Interviewer: The target is the antitoxin HicB, with this sequence: MIRKLEATAIRDGKWWFIQIPELDTVGQARRISEIDDAAHEVAALWLNVDPSEVEVSVTVLIPDDVKSLWSVANEQESTAREAVKEAARLRREAVRMLADRGITQRDSARLLGLSTQRVNQLTHS

The starting minibinder has this sequence: SEEDVDELVDELLEKLKEEPDKSMKYIREKFDEAKKRGFSGEEFAEFARKFIRRAGEEELDFYKAAGYFAIGLVKKYSGISLEEEFKEVLQ

Designer: Every structure and binding effect discussed here is computed rather than measured.

Interviewer: What is the expected binding outcome of p.Phe69Tyr, in the binder's fourth helix?

Designer: Probably unchanged binding. Phe69 rests against the target's Val42 and Trp46, while tyrosine keeps only Trp46. An aromatic ring seems to serve here with or without a hydroxyl. The starting design remains the running best.

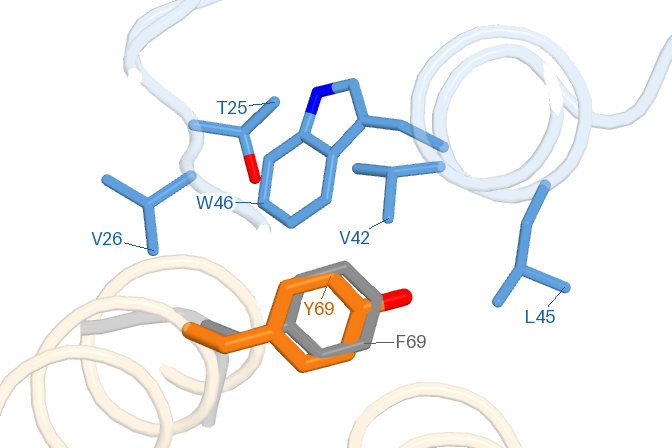
The p.Phe69Tyr site, with the old side chain gray, the new one orange, and target residues including Val42 and Trp46 blue. Only one of the repeated predictions is pictured each time, with dashes for its possible hydrogen bonds; the text counts only contacts that most of the models share.

Interviewer: Does p.Ala65Trp, in the same helix, make this a weaker binder?

Designer: No, predicted binding is about the same. Alanine touches the target's Phe17 and Gln28. Tryptophan spreads over target Ile10, Phe17, Gln19 and Val26 and hydrogen-bonds to Asp12. However, binder Ser23 loses its hydrogen bond to Gln28 and binder Tyr68 leaves Phe17, which may cancel the gain. Alanine stays.

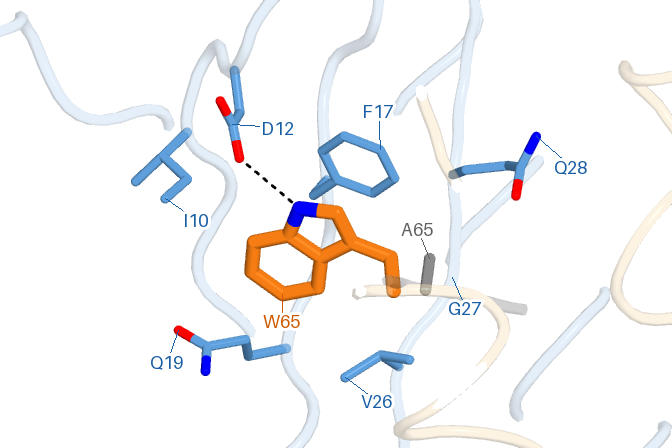
The p.Ala65Trp site with target Ile10, Asp12, Phe17, Gln19 and Val26.

Interviewer: How does p.Pro20Ser, in a binder loop, change affinity?

Designer: It probably leaves it unchanged. Proline lies against target Trp15, and its backbone hydrogen-bonds to target Gln28. Serine only grazes that area, and binder Asp21 also comes off Trp15. The contacts don't explain why these losses are tolerated. Proline is retained.

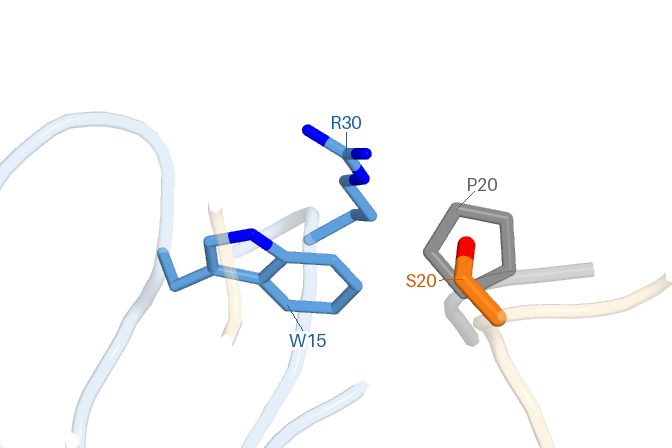
The p.Pro20Ser site with target Trp15 and Arg30.

Interviewer: Does the p.Gly72Trp mutant bind more tightly or more loosely than the running best?

Designer: More loosely, by prediction. Gly72, in the binder's fourth helix, just brushes target Trp46. With tryptophan, the binder has no reliable placement on the target. There may be too little room for a large ring where glycine has only a hydrogen.

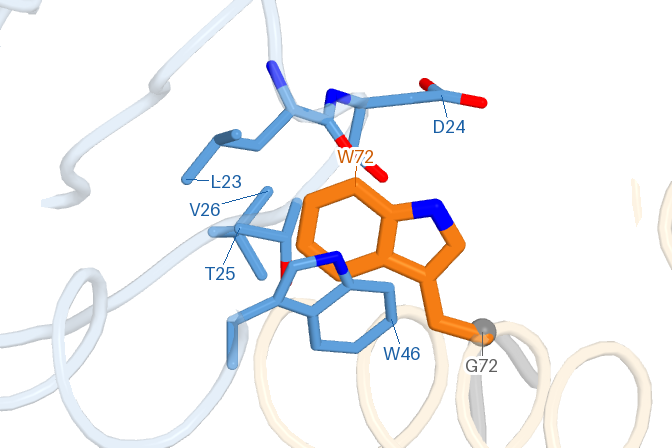
The p.Gly72Trp mutant laid onto the earlier design's pose, with target Asp24, Thr25 and Trp46.

Interviewer: What should we expect from p.Met24Tyr, in the binder's second helix?

Designer: Probably diminished binding. Methionine fits against the target's Val26, Gly27, Gln28 and Val42, whereas the mutant's position is uncertain. My inference is that a flexible chain follows this surface better than a rigid ring can.

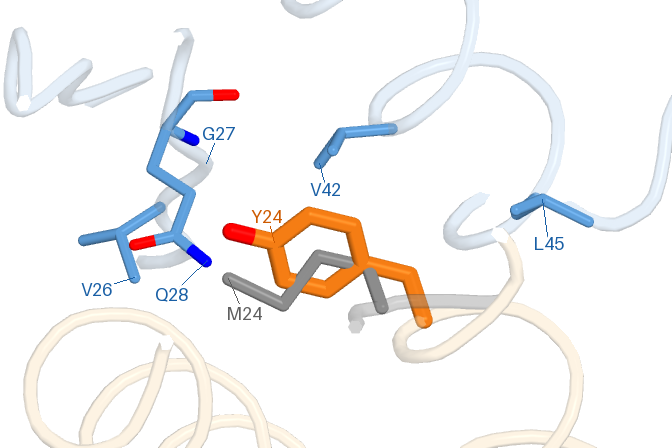
The p.Met24Tyr site with target Val26, Gly27, Gln28 and Val42.

Interviewer: Does p.Asp61Leu, in a binder loop, weaken binding?

Designer: No, modelled binding is essentially unchanged. Aspartate touches target Lys14 and Trp15 and hydrogen-bonds to the latter, while leucine keeps only the Trp15 packing. Binder Pro20 loses its contacts, and binder Asp21 trades Trp15 for a salt bridge with target Arg30, which may compensate. The mutation is not kept.

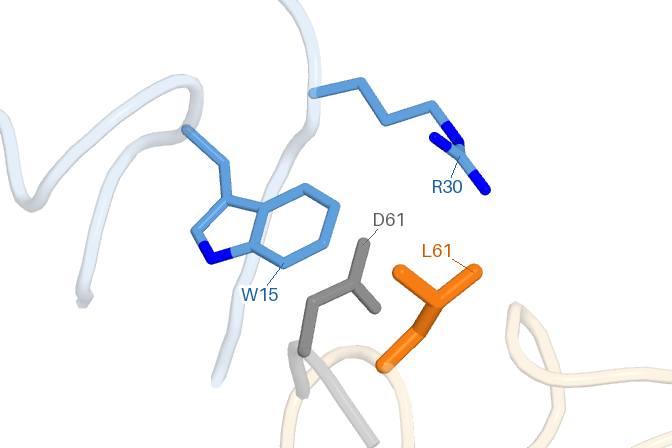
The p.Asp61Leu site, with the old binder laid onto the new pose beside target Trp15 and Arg30.

Interviewer: How does p.Ala65Phe change affinity for the target?

Designer: It probably leaves it where it is. Phenylalanine keeps alanine's contacts with target Phe17 and Gln28 and adds Asp12 and Trp15. As with tryptophan, there seems to be room for a ring, but covering more surface brings no clear benefit, so alanine remains.

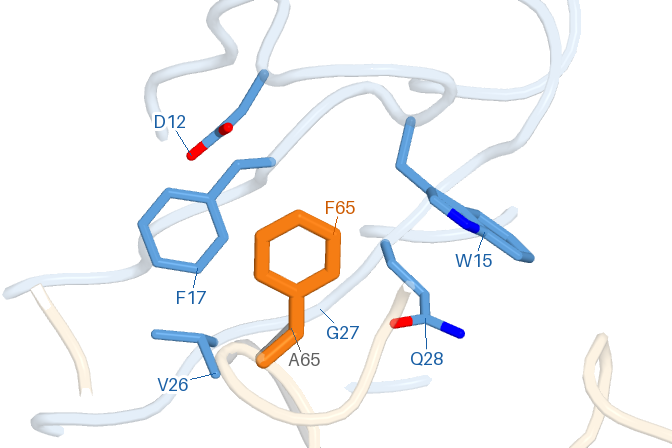
The p.Ala65Phe site with target Asp12, Trp15, Phe17 and Gln28.

Interviewer: Is the p.Gly72Val mutant a tighter or looser binder than the running best?

Designer: Looser, according to the prediction. Glycine's light touch on target Trp46 gives way to a complex with no dependable arrangement. Valine is much smaller than tryptophan, which suggests that even modest bulk hinders this helix's approach.

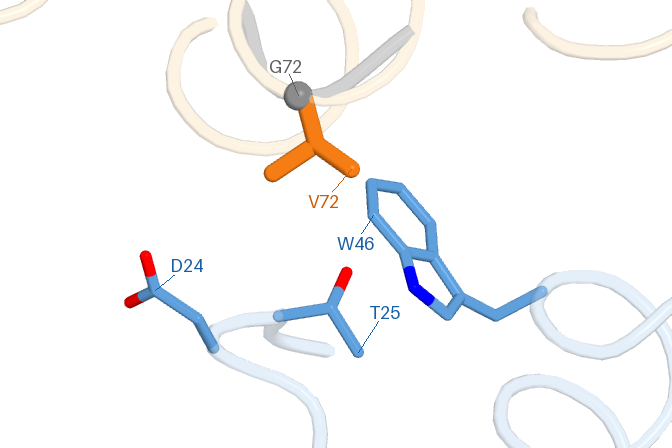
The p.Gly72Val mutant laid onto the earlier design's pose, with target Asp24, Thr25 and Trp46.

Interviewer: What is the expected outcome of p.Phe62Gly, in the loop before the binder's fourth helix?

Designer: Probably much improved binding, and this mutant becomes the running best. Phenylalanine leans on target Trp15 and Gln28. Glycine gives that up and hydrogen-bonds to Gln28 through its backbone, while binder Pro20 loses its own backbone bond there. Removing the ring and freeing the backbone may let the loop settle better against the target strand.

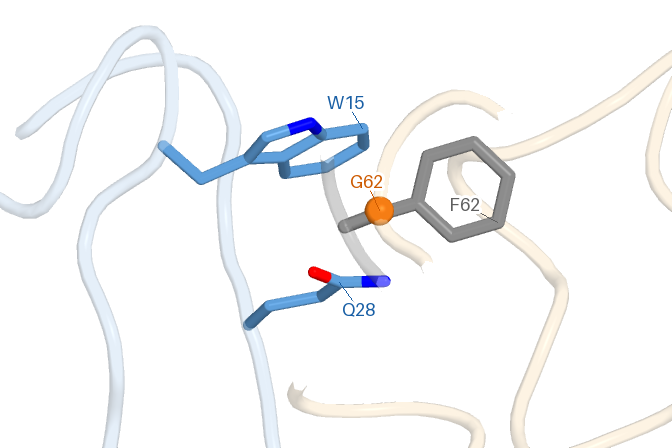
The p.Phe62Gly site with target Trp15 and Gln28.

Interviewer: With Gly62 carried forward, does p.Pro20Gln make the binder weaker?

Designer: Yes, it is predicted to be weaker. Proline sits against target Trp15, which glutamine hardly reaches. Binder Asp21 also leaves Trp15, and binder Arg28 loses its hydrogen bond to target Asn48. Serine gives up the Trp15 packing without penalty, so the difference may lie in that lost bond or the Gly62 background.

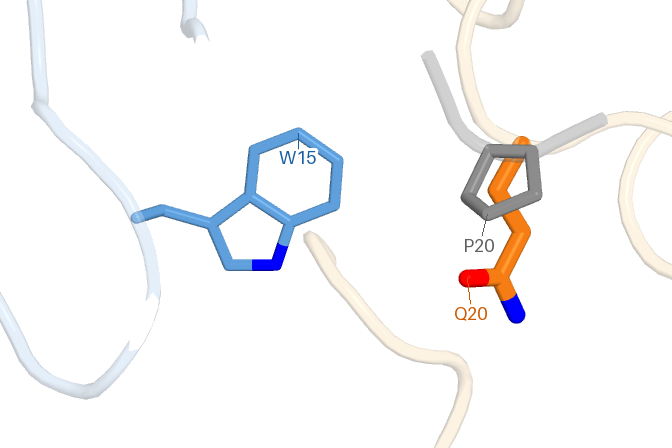
The p.Pro20Gln site with target Trp15.

Interviewer: What does p.Ala65Glu do to affinity?

Designer: It probably lowers it sharply. Alanine nestles against target Phe17 and Gln28, but glutamate leaves no trustworthy model of the complex. Since larger rings are tolerated, charge is a likelier cause than size: a carboxylate would sit near the target's nonpolar Phe17 and acidic Asp12.

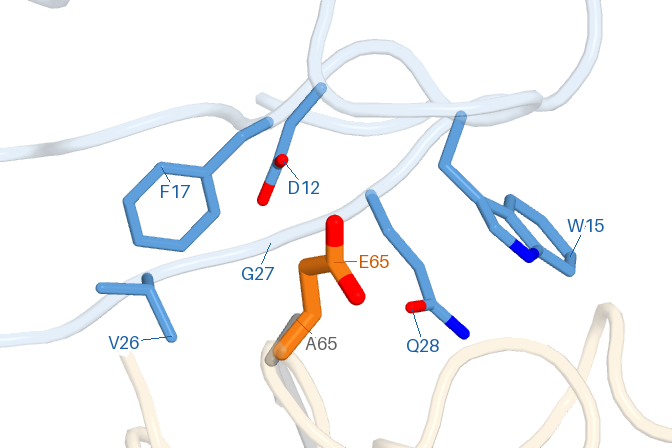
The p.Ala65Glu site with target Asp12, Phe17 and Gln28.

Interviewer: Does the p.Asp61Tyr mutant hold the target more tightly or more loosely than the running best?

Designer: Far more loosely, as modelled. In the running best, Asp61 forms a salt bridge with target Arg30, besides touching and hydrogen-bonding to target Trp15. The tyrosine mutant cannot be placed with confidence. Lost charge and added bulk could both contribute.

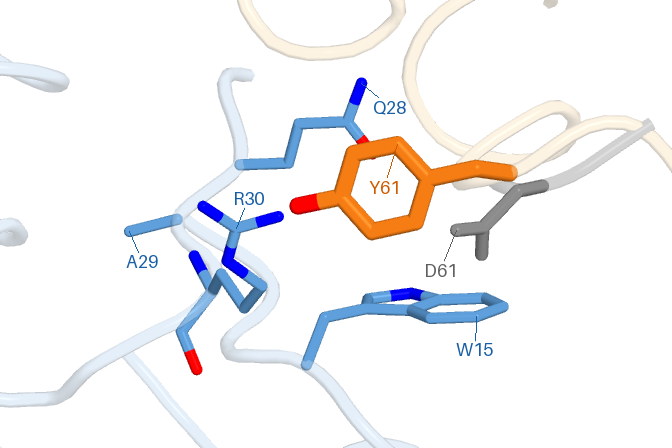
The p.Asp61Tyr site with target Trp15, Gln28 and Arg30.

Interviewer: What binding outcome is expected for p.Leu73Pro, in the binder's fourth helix?

Designer: Probably greatly diminished binding. Leucine presses against target Trp46, whereas proline makes no lasting contact, and binder Ser23 loses its hydrogen bond to target Gln28. Proline lacks the backbone hydrogen that helices rely on, so it may also distort this one.

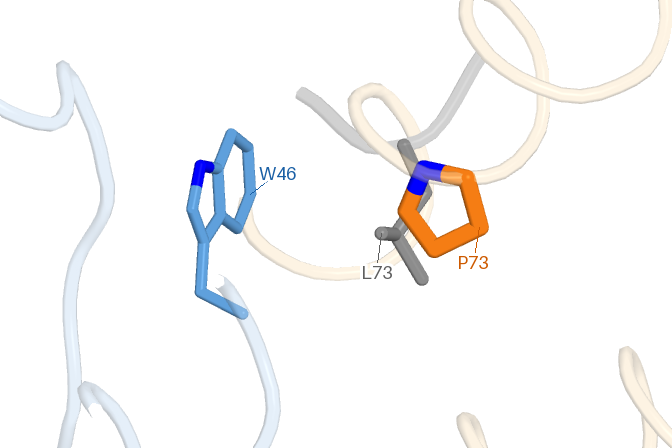
The p.Leu73Pro site with target Trp46.

Interviewer: Does p.Phe86Lys, in the binder's fifth helix, weaken binding?

Designer: No, predicted binding is far stronger, making this the new running best. Phenylalanine has no stable target contact, but lysine forms a salt bridge with target Asp24. Binder Tyr68 also gains a hydrogen bond to Asp24 and packs against it and target Thr25. These gains appear to outweigh binder Asp21 leaving target Trp15 and binder Ser23 losing its bond to target Gln28.

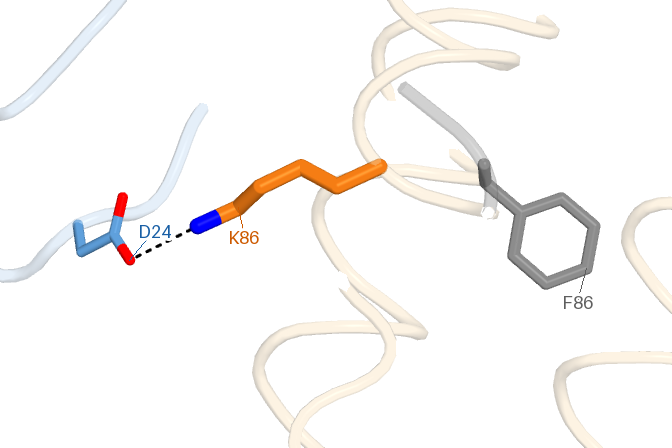
The p.Phe86Lys site, with the old binder laid onto the new pose beside target Asp24.

Interviewer: With Gly62 and Lys86 in the binder, how does p.Gly72Lys change affinity?

Designer: It probably lowers it greatly. Where glycine skims target Trp46, lysine packs against both Trp46 and Asp24 and forms a salt bridge with the latter. But binder Lys86 loses its bridge to Asp24, and binder Tyr68 its packing there. The new side chain seems to displace a better arrangement, again suggesting that this position needs to stay clear.

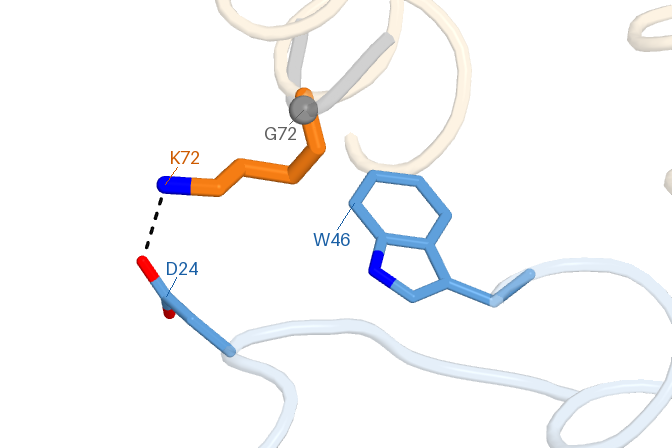
The p.Gly72Lys site with target Asp24 and Trp46.

Interviewer: Is binding tighter or looser with p.Asp61Trp than in the running best?

Designer: It is expected to be much looser. Asp61 now bridges to target Lys14 and Arg30 and hydrogen-bonds to Trp15. Tryptophan offers only packing, against target Trp15, Gln28 and Arg30, and binder Lys64 loses its salt bridge with target Asp12. Leucine may be tolerated in the starting design because it is smaller, or because Asp61 has no salt bridges to lose there.

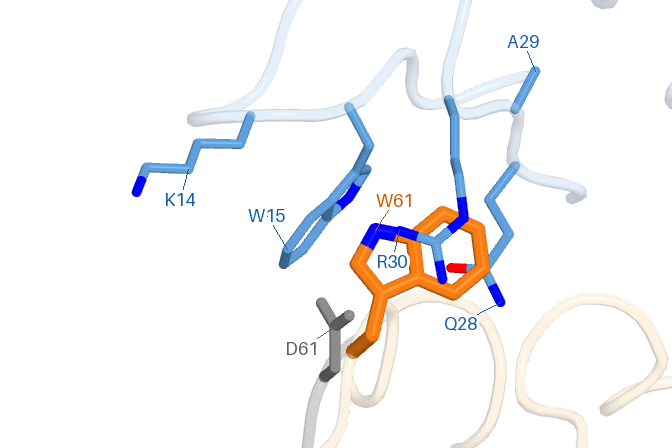
The p.Asp61Trp site with target Lys14, Trp15, Gln28 and Arg30.

Interviewer: What is the expected binding outcome of p.Phe69Asp?

Designer: Probably much diminished binding. Phenylalanine covers target Val42 and Trp46, while the aspartate mutant finds no convincing position. With tyrosine tolerated, the likely lesson is that this hydrophobic patch suits a ring and poorly accommodates a short, charged side chain.

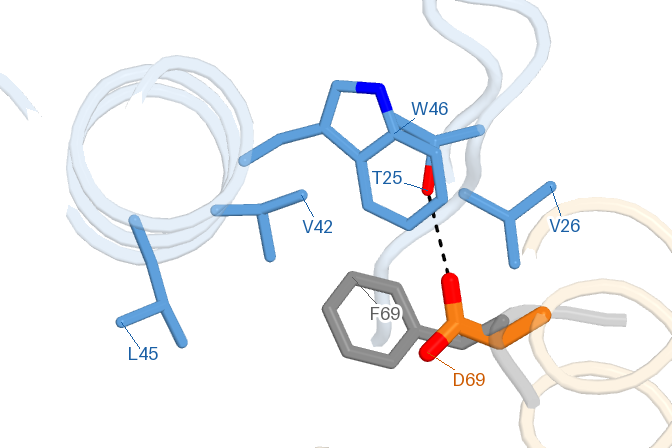
The p.Phe69Asp site with target Val42, Leu45 and Trp46.

Interviewer: Which design is best overall?

Designer: The one carrying p.Phe62Gly and p.Phe86Lys, which has a confidently modelled interface and is predicted to bind far better than the start. Its sequence is: SEEDVDELVDELLEKLKEEPDKSMKYIREKFDEAKKRGFSGEEFAEFARKFIRRAGEEELDGYKAAGYFAIGLVKKYSGISLEEEKKEVLQ

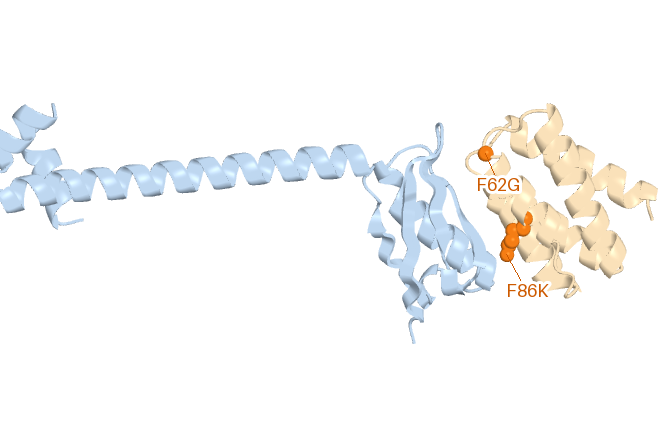
The whole final complex, with the target pale blue, the binder pale orange, and the p.Phe62Gly and p.Phe86Lys changes as orange spheres.

Interviewer: What does this target want from a binder?

Designer: The predictions favor a hydrophobic center with well-placed charges around it. In the center, the binder's flexible Met24 meets target Gly27, Gln28 and Val42, an aromatic ring at binder position 69 joins Leu73 on target Trp46, and an uncharged residue at 65 faces target Phe17. Binder Pro20 rests on target Trp15.

Around that, binder Asp61 pairs with target Lys14 and Arg30, binder Lys64 with target Asp12, and binder Lys86 and Tyr68 with target Asp24. Binder Arg28 and Lys76 hydrogen-bond to the target backbone at Leu45 and Trp46, respectively.

The predictions also favor glycine at binder positions 62 and 72. They argue against acids at 65 or 69, large rings at 61, tyrosine at 24, glutamine at 20 and proline at 73. Extra contacts alone do not promise better predicted binding, especially when they displace existing ones.